# Shaping an antibody Fv against a bacterial transcriptional regulator

The starting design was an antibody Fv that laid its heavy CDR-H3 loop along the C-terminal strand of the target, a bacterial protein annotated as a predicted transcriptional regulator. Every structure and every change in binding described here came from computation, not experiment.

Target: MAIKRVVAWQIAQEMKAQHLSKTALAQKMHTSRAALNRLLDETDTSLTLTTLTSAAKALGKNLRIELA

Starting design: VH: QVQLVQSGAEVKKPGSSVKVSCKASGGSISDYLISWVRQAPGQGLEWMGWILPILGITNYAQKFQGRVIITADESSNTAYMELNSLKSEDTAVYYCAKSDISQKGDFTIRLNLALDIWGQGTMVTVSS VL: DIVLTQTPLSLPVSLGDQASISCRSSQSLVGSNGNTLLHWYLQKPGQSPKLLIYKVSNRFSGVPDRFSGSGSGTDFTLKISRVEAEDLGVYFCSQVGSDFRVTFGAGTKLELK

Modelled complex:
Amino acid sequence: MAIKRVVAWQIAQEMKAQHLSKTALAQKMHTSRAALNRLLDETDTSLTLTTLTSAAKALGKNLRIELA
Amino acid sequence: QVQLVQSGAEVKKPGSSVKVSCKASGGSISDYLISWVRQAPGQGLEWMGWILPILGITNYAQKFQGRVIITADESSNTAYMELNSLKSEDTAVYYCAKSDISQKGDFTIRLNLALDIWGQGTMVTVSS
Amino acid sequence: DIVLTQTPLSLPVSLGDQASISCRSSQSLVGSNGNTLLHWYLQKPGQSPKLLIYKVSNRFSGVPDRFSGSGSGTDFTLKISRVEAEDLGVYFCSQVGSDFRVTFGAGTKLELK
């Protein structure tokens, strides 16, 4: 589950950088604050791709791929 | 230690379909890129496509576009490859293989497609 | 599509020989960020392929240091400094194009004289 946790950590850091509350981000995502809390809880193993993608998009970020 | 275990050998008739499974253990399939590679008897390796489960995206070799469907199921930690409209020239061993993906805190997933762990292979024989 | 041409197709050796296998691409493999995603695999008889070298010259974990990879652009080489019996089999190179698609060379069979 390591890559999902890294993405979740990035979402939390970007929220801090943009000064967005959990409530404001959940509203942008059209989801509950409870769902967002589960995403951001690093001990939670129930992370979903849908929630991760939606959170990144709401922060104005796109998950991208590149060759390295 | 990550392992990939594939479903058993299959004998198919021309025109039918086959779906081969690839179950991961010792790691989560969402942490990998999963590729499918086949090898006809006595021949070299032929890349068919890959899936990146964390983004739900696939990429297929042009030769197989329209005939191959690669999927992943996180709940069972299993990837699948389905090949349709089988012909005798599709007789081969089908491998799944993984490569690692990396993330450096910039919302970008980096791929190198180095296939470091391979399944044991699944023989698919297509004959009338 | 990028074509990888391996030479020779068959390489007879005696144990203890140095072996050299070539992989040439139809186009430069240097990516926009300067990386080159050329990899080498060994398939021993009756086994799945195994990764040996990734990104031209990096030995994968557990691969003996008698294996080395080199090259740039279109011309790449795998060298084995002293061939051992466990090294016999078919060697494949692979590349990843800017379209994220993979191709393999046709293989080089390393076999005893």
């Amino acid at each position: 589950m390591a890559i999902k946790r890294v993405v979740a950590w990035q979402i939390a850091q970007e929220m801090k950088a943009q000064h967005l509350s959990k409530t404001a981000l959940a509203q942008k995502m059209h989801t509950s604050r409870a769902a967002l809390n589960r995403l951001l809880d690093e001990t939670d193993t129930s992370l979903t791709l849908t929630t991760l993608t939606s959170a990144a998009k709401a922060l104005g970020k796109n998950l991208r791929i590149e060759l390295a | 230690q990550v392992q990939l275990v594939q479903s058993g050998a299959e004998v198919k008739k021309p025109g039918s379909s086959v779906k081969v499974s690839c179950k991961a253990s010792g790691g989560s399939i969402s942490d990998y890129l999963i590729s499918w590679v086949r090898q006809a008897p006595g021949q070299g390796l032929e890349w068919m496509g890959w899936i990146l489960p964390i983004l739900g995206i696939t990429n297929y070799a042009q030769k197989f576009q329209g005939r191959v469907i690669i999927t992943a199921d996180e709940s069972s930690n299993t990837a699948y490859m389905e090949l349709n409209s089988l012909k005798s020239e599709d007789t081969a061993v089908y491998y799944c293989a993984k490569s690692d993906i990396s993330q450096k805190g910039d919302f970008t997933i980096r791929l190198n497609l180095a296939l470091d762990i391979w399944g044991q292979g699944t023989m698919v024989t297509v004959s009338s | 599509d990028i074509v990888l041409t391996q030479t020779p197709l068959s390489l007879p050796v005696s144990l203890g020989d140095q072996a050299s296998i070539s992989c040439r691409s139809s186009q430069s493999l240097v990516g926009s960020n300067g990386n080159t995603l050329l990899h080498w695999y060994l398939q021993k008889p009756g086994q799945s392929p195994k990764l040996l070298i990734y990104k031209v010259s990096n030995r994968f974990s557990g691969v003996p240091d008698r294996f080395s990879g080199s090259g740039s652009g279109t011309d790449f080489t795998l060298k084995i400094s002293r061939v051992e019996a466990e090294d016999l089999g078919v060697y494949f190179c692979s590349q990843v194009g800017s379209d994220f698609r993979v191709t393999f060379g046709a293989g080089t069979k390393l076999e005893l004289k």

With each chain numbered sequentially, heavy Phe107, Ile109 and Leu111 made backbone hydrogen bonds to target Arg64, Glu66 and Ala68. Heavy Ile54, Ile101 and Gln103 gathered around target Ile3 in the first helix, while the light chain cradled target Leu67. The best design at each stage served as the parent sequence.

## Trial 1: heavy Gly105Ala

Heavy Gly105, in CDR-H3, only grazed target Gln10. The alanine variant was about level with the parent sequence by the score and was not kept. Its methyl group also barely reached Gln10, so it probably added little.

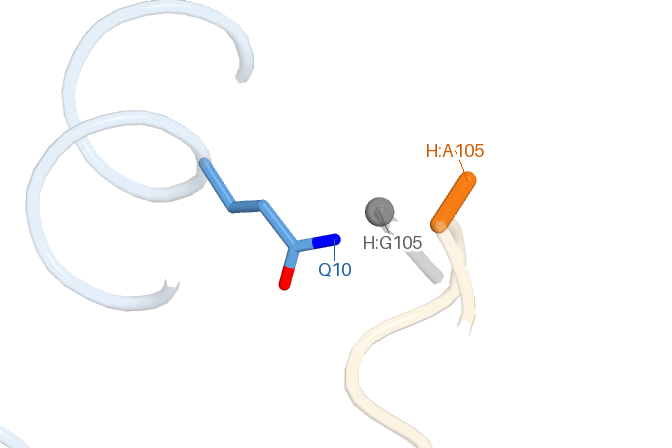
Heavy Gly105Ala beside target Gln10, with the old residue in gray, the new in orange and the target in blue. Throughout, dashed lines are the polar contacts of just the one model drawn; only those that persist from model to model count as bonds in the text.

## Trial 2: heavy Gly105Val and Ile109Asp

Heavy Gly105 lay near target Gln10, and heavy Ile109 paired its backbone with target Arg64 and Glu66. The double mutation was far inferior by the score. No reliable pose emerged. Aspartate favors strands poorly and valine may have crowded the loop, but their effects were not separated.

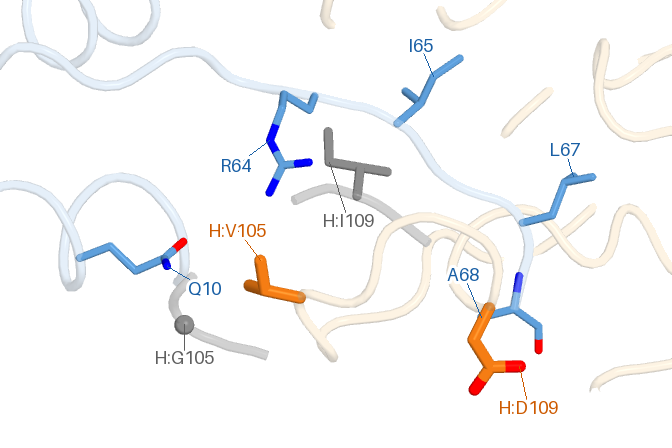
Heavy Gly105Val and Ile109Asp overlaid on the earlier pose, near target Gln10, Arg64 and Ile65.

## Trial 3: heavy Phe107Glu and light Phe100Trp

Heavy Phe107 rested against target Gln10, Ile11, Glu14, Ala56, Lys61 and Leu63, while light Phe100, in CDR-L3, covered target Ile65 through Leu67. By the score, the variant was inferior. Its placement was uncertain. A carboxylate plausibly suited the largely nonpolar pocket poorly, though the bulkier tryptophan could have contributed.

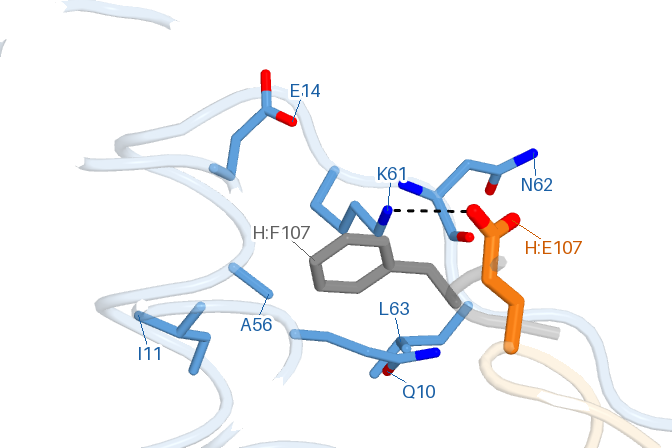
Heavy Phe107Glu among target Ile11, Ala56, Lys61 and Leu63.

## Trial 4: heavy Asp106His and light Asn33Ile

Heavy Asp106 brushed target Gln10, and light Asn33, in CDR-L1, hydrogen-bonded to the backbone of target Leu67. This pair proved inferior by the score. Without a dependable pose, the contacts offered no explanation.

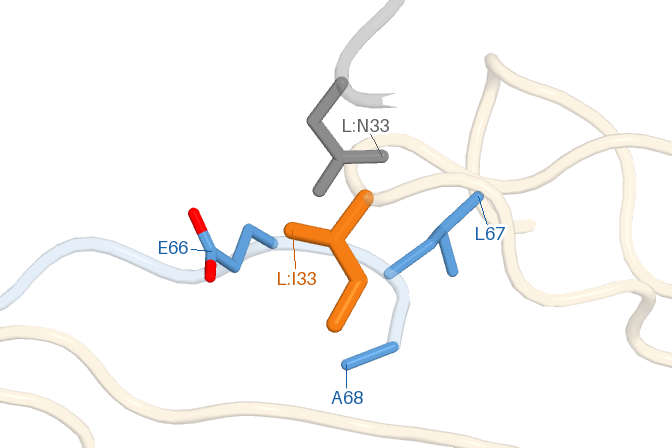
Light Asn33Ile near target Glu66, Leu67 and Ala68.

## Trial 5: heavy Ile57Val and Leu111Ile, light Asn33Tyr

Heavy Ile57, in CDR-H2, barely reached target Ile65, heavy Leu111 packed against it, and light Asn33 bonded to target Leu67. The score hardly distinguished the variant from the parent sequence, which stayed. Heavy Val57 met Ile65 and Ile111 added Leu67, while light Tyr33 made no lasting contact. Extra packing may have offset the lost hydrogen bond, or that bond mattered little.

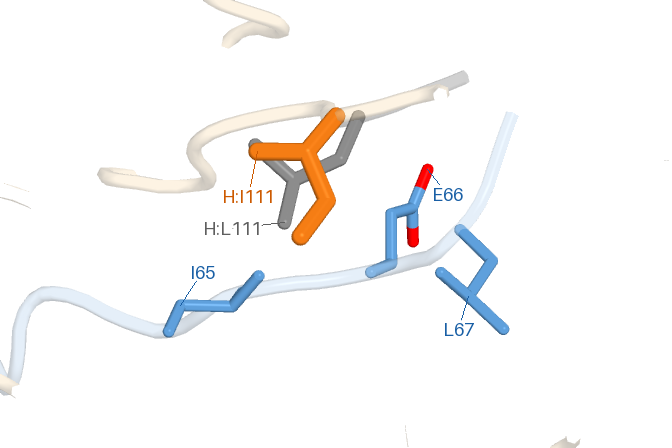
Heavy Leu111Ile alongside target Ile65, Glu66 and Leu67.

## Trial 6: heavy Leu111Lys

Heavy Leu111 leaned on target Ile65 and paired its backbone with Glu66 and Ala68. Lysine alone made the design far inferior by the score. No trustworthy pose was found, probably because a charge was costly against this hydrophobic face of the strand.

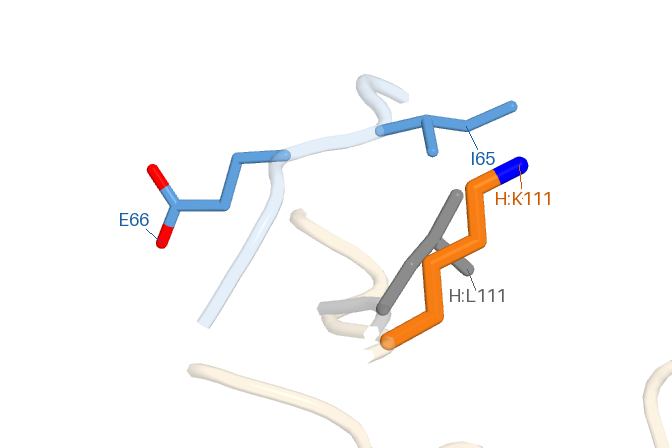
Heavy Leu111Lys beside target Ile65 and Glu66.

## Trial 7: heavy Gln103Phe

Heavy Gln103 touched target Ile3 and Val6 and hydrogen-bonded to Gln10. The mutant was superior by the score and became the parent sequence. The ring lay against target Val6, Val7, Gln10 and Leu52. Covering this greasy patch apparently outweighed losing the hydrogen bond and, elsewhere, a salt bridge between heavy Glu74 and target Lys4.

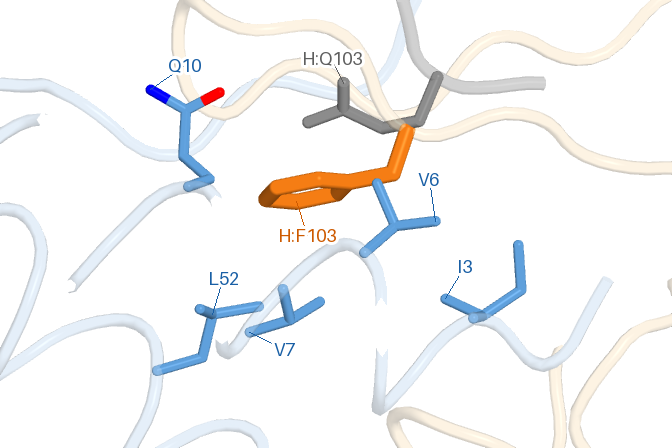
Heavy Gln103Phe among target Ile3, Val6, Val7, Gln10 and Leu52.

## Trial 8: heavy Ile54Leu and Ile101Phe

Heavy Ile54, in CDR-H2, now contacted target Ile3 and Leu47, and heavy Ile101 contacted Ile3. Together the mutations were superior by the score, and both were carried forward. Heavy Leu54 met target Lys4 and Leu47, Phe101 stayed on Ile3, and the Glu74 salt bridge returned. Heavy Leu55 also reached target Leu47 and Leu52, suggesting a better seated CDR-H2, though neither mutation was tested alone.

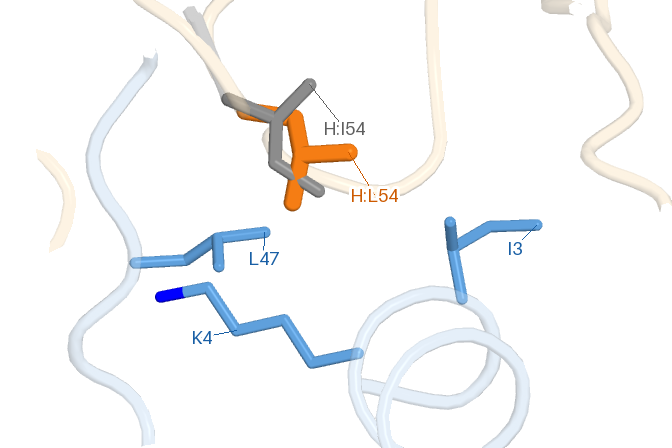
Heavy Ile54Leu near target Ile3, Lys4 and Leu47.

## Trial 9: heavy Phe107Lys and Ile109Phe

Heavy Phe107 sat among target Ile11, Leu52, Ala56, Leu59 and Lys61, while heavy Ile109 followed the strand and touched target Ile65. The result was far inferior by the score. The pose was unresolved; charge in the pocket, bulk on the strand, or both could have been responsible.

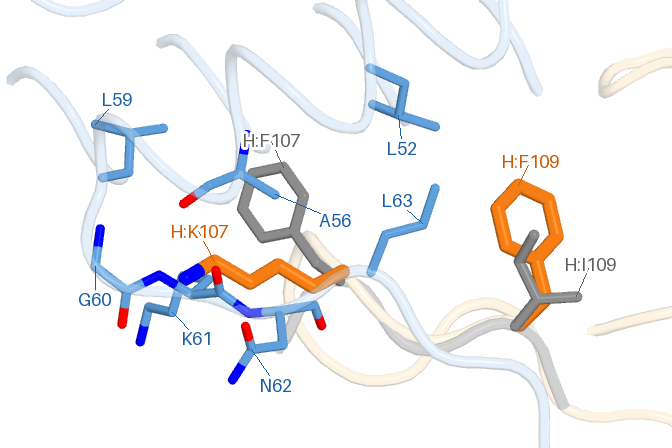
Heavy Phe107Lys and Ile109Phe overlaid on the earlier pose, near target Leu52, Ala56, Leu59 and Lys61.

## Trial 10: heavy Phe103Trp

Heavy Phe103 covered target Val7, Gln10 and Leu52. Tryptophan was roughly equivalent by the score, so phenylalanine remained. The indole added target Val6, Leu63 and a hydrogen bond to Gln10. Perhaps the smaller ring already captured most of the available benefit.

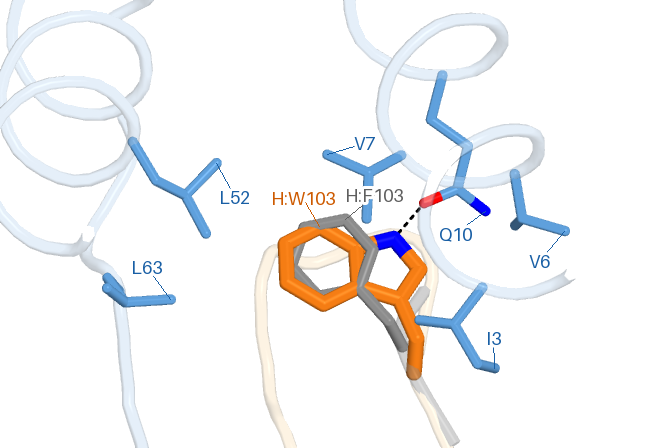
Heavy Phe103Trp among target Val6, Val7, Gln10, Leu52 and Leu63.

## Trial 11: heavy Phe101Ile and Lys104His, light Leu37Tyr

Heavy Phe101 touched target Ile3, heavy Lys104 skimmed Gln10, and light Leu37, in CDR-L1, rested on Leu67. Superior by the score, this variant became the parent sequence. The two heavy positions kept similar contacts, whereas light Tyr37 packed against target Leu67 and Ala68 and hydrogen-bonded to the Leu67 backbone. That made tyrosine a plausible but unproven contributor, even as light Lys55 lost its bond to Ala68.

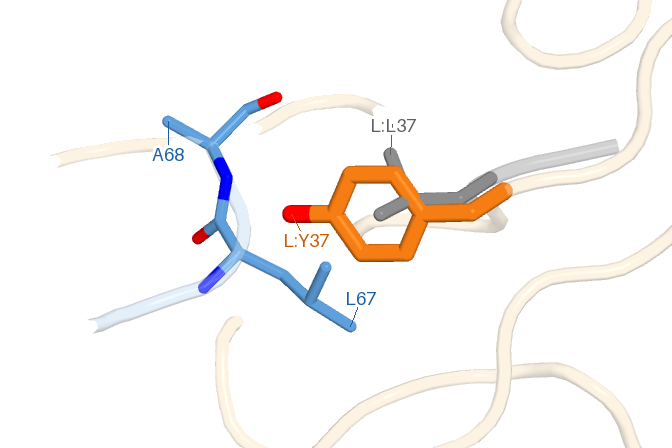
Light Leu37Tyr beside target Leu67 and Ala68.

## Trial 12: heavy Leu52Arg

Heavy Leu52, in CDR-H2, had only marginal contact with target Ile65. Arginine was far inferior by the score. It scarcely touched Ile65 either, and heavy Phe107 lost contact with target Leu52. The contacts explained little, but a charge may have disturbed packing between the binder's loops.

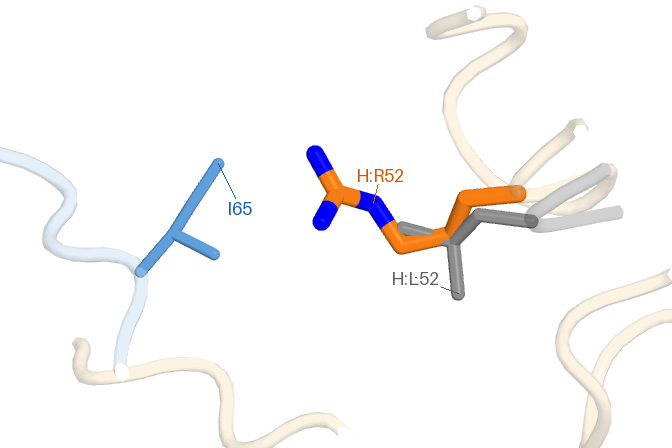
Heavy Leu52Arg near target Ile65.

## Trial 13: heavy Phe107Arg and Leu111Phe

Heavy Phe107 filled the pocket around target Ala56 and Leu59, and heavy Leu111 adjoined target Ile65. By the score, this combination was far inferior. It could not be placed with confidence. Every charged replacement at heavy 107 had accompanied a decline, although always with a second mutation.

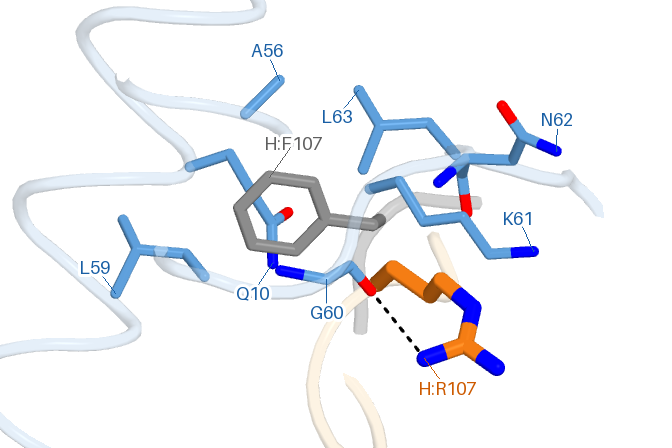
Heavy Phe107Arg near target Ala56, Leu59, Lys61 and Leu63.

## Trial 14: heavy Leu54Met and light Tyr37Ile

Heavy Leu54 contacted target Ile3, Lys4 and Leu47, while light Tyr37 held target Leu67 and Ala68. The variant came out inferior by the score. Methionine lost Lys4, and isoleucine kept only Ala68, having no hydroxyl to bond with Leu67. Either loss could have mattered.

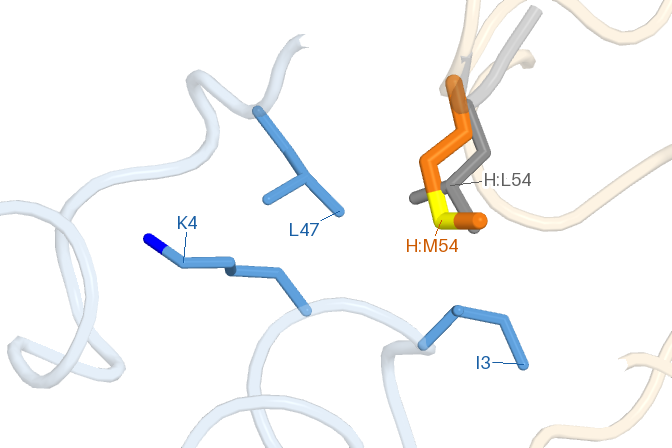
Heavy Leu54Met beside target Ile3, Lys4 and Leu47.

## Trial 15: heavy Arg110Gln and Leu111Ile

Heavy Arg110 formed a salt bridge with target Glu66, and heavy Leu111 lay on Ile65. The score was essentially unchanged, and the parent sequence stood. Glutamine hydrogen-bonded to Glu66 and isoleucine again reached Leu67, suggesting that the salt bridge was replaceable.

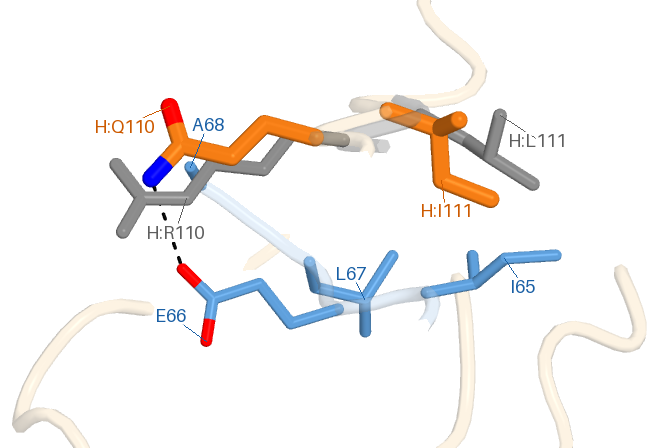
Heavy Arg110Gln and Leu111Ile along target Ile65 through Ala68.

## Trial 16: heavy Leu54Phe and Leu111Phe

Heavy Leu54 sat against target Ile3, Lys4 and Leu47, and heavy Leu111 against Ile65. The pair was superior by the score and was retained. Heavy Phe54 kept the same partners, Phe111 spanned target Ile65 and Leu67, and heavy Trp50 and Thr108 joined in on Ile65. The rings probably filled these surfaces more completely, with the credit undivided. Since Phe111 was accommodated here, Arg107 was the likelier problem in trial 13.

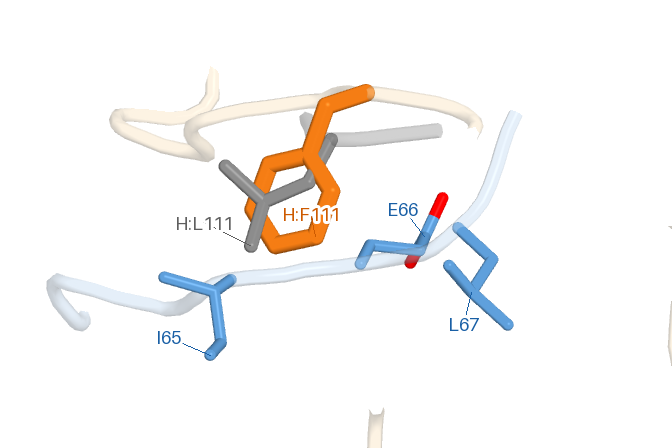
Heavy Leu111Phe against target Ile65, Glu66 and Leu67.

## The final design

The last variant was the best overall, far superior to the start by the score, with a confidently predicted interface. It carried heavy Ile54Phe, Gln103Phe, Lys104His and Leu111Phe, plus light Leu37Tyr.

Final design: VH: QVQLVQSGAEVKKPGSSVKVSCKASGGSISDYLISWVRQAPGQGLEWMGWILPFLGITNYAQKFQGRVIITADESSNTAYMELNSLKSEDTAVYYCAKSDISFHGDFTIRFNLALDIWGQGTMVTVSS VL: DIVLTQTPLSLPVSLGDQASISCRSSQSLVGSNGNTYLHWYLQKPGQSPKLLIYKVSNRFSGVPDRFSGSGSGTDFTLKISRVEAEDLGVYFCSQVGSDFRVTFGAGTKLELK

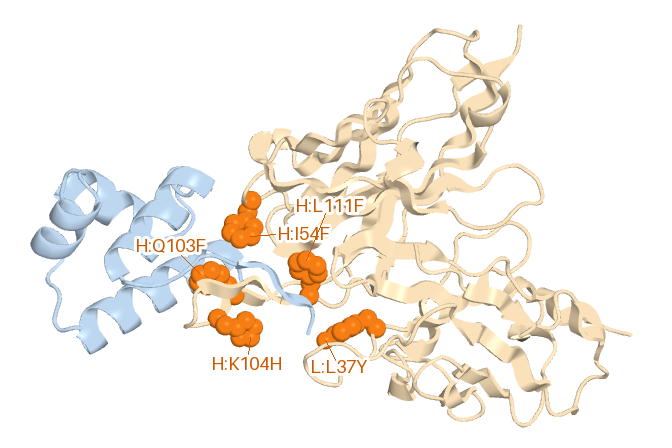
The final complex, with the target pale blue, the binder pale orange and side chains differing from the start as orange spheres.

## What this target wanted from a binder

The predictions favored backbone pairing between heavy 107, 109 and 111 and the target's terminal strand, flanked by hydrophobic side chains. The best design kept phenylalanine at heavy 107 in the pocket of target Ile11, Leu52, Ala56 and Leu59, and isoleucine at heavy 109. An aromatic ring at heavy 103, over target Val6 and Val7, was the one gain isolated by a single mutation.

In combination, the predictions also favored phenylalanine at heavy 54 by target Ile3 and Leu47, phenylalanine at heavy 111 across Ile65 and Leu67, and tyrosine at light 37 to pack and hydrogen-bond at the strand's end. Heavy 110 accepted either arginine or glutamine opposite target Glu66.

The main thing to avoid was charge at nonpolar positions: clearly lysine at heavy 111 and arginine at heavy 52, and probably any charged side chain at heavy 107 or aspartate at heavy 109.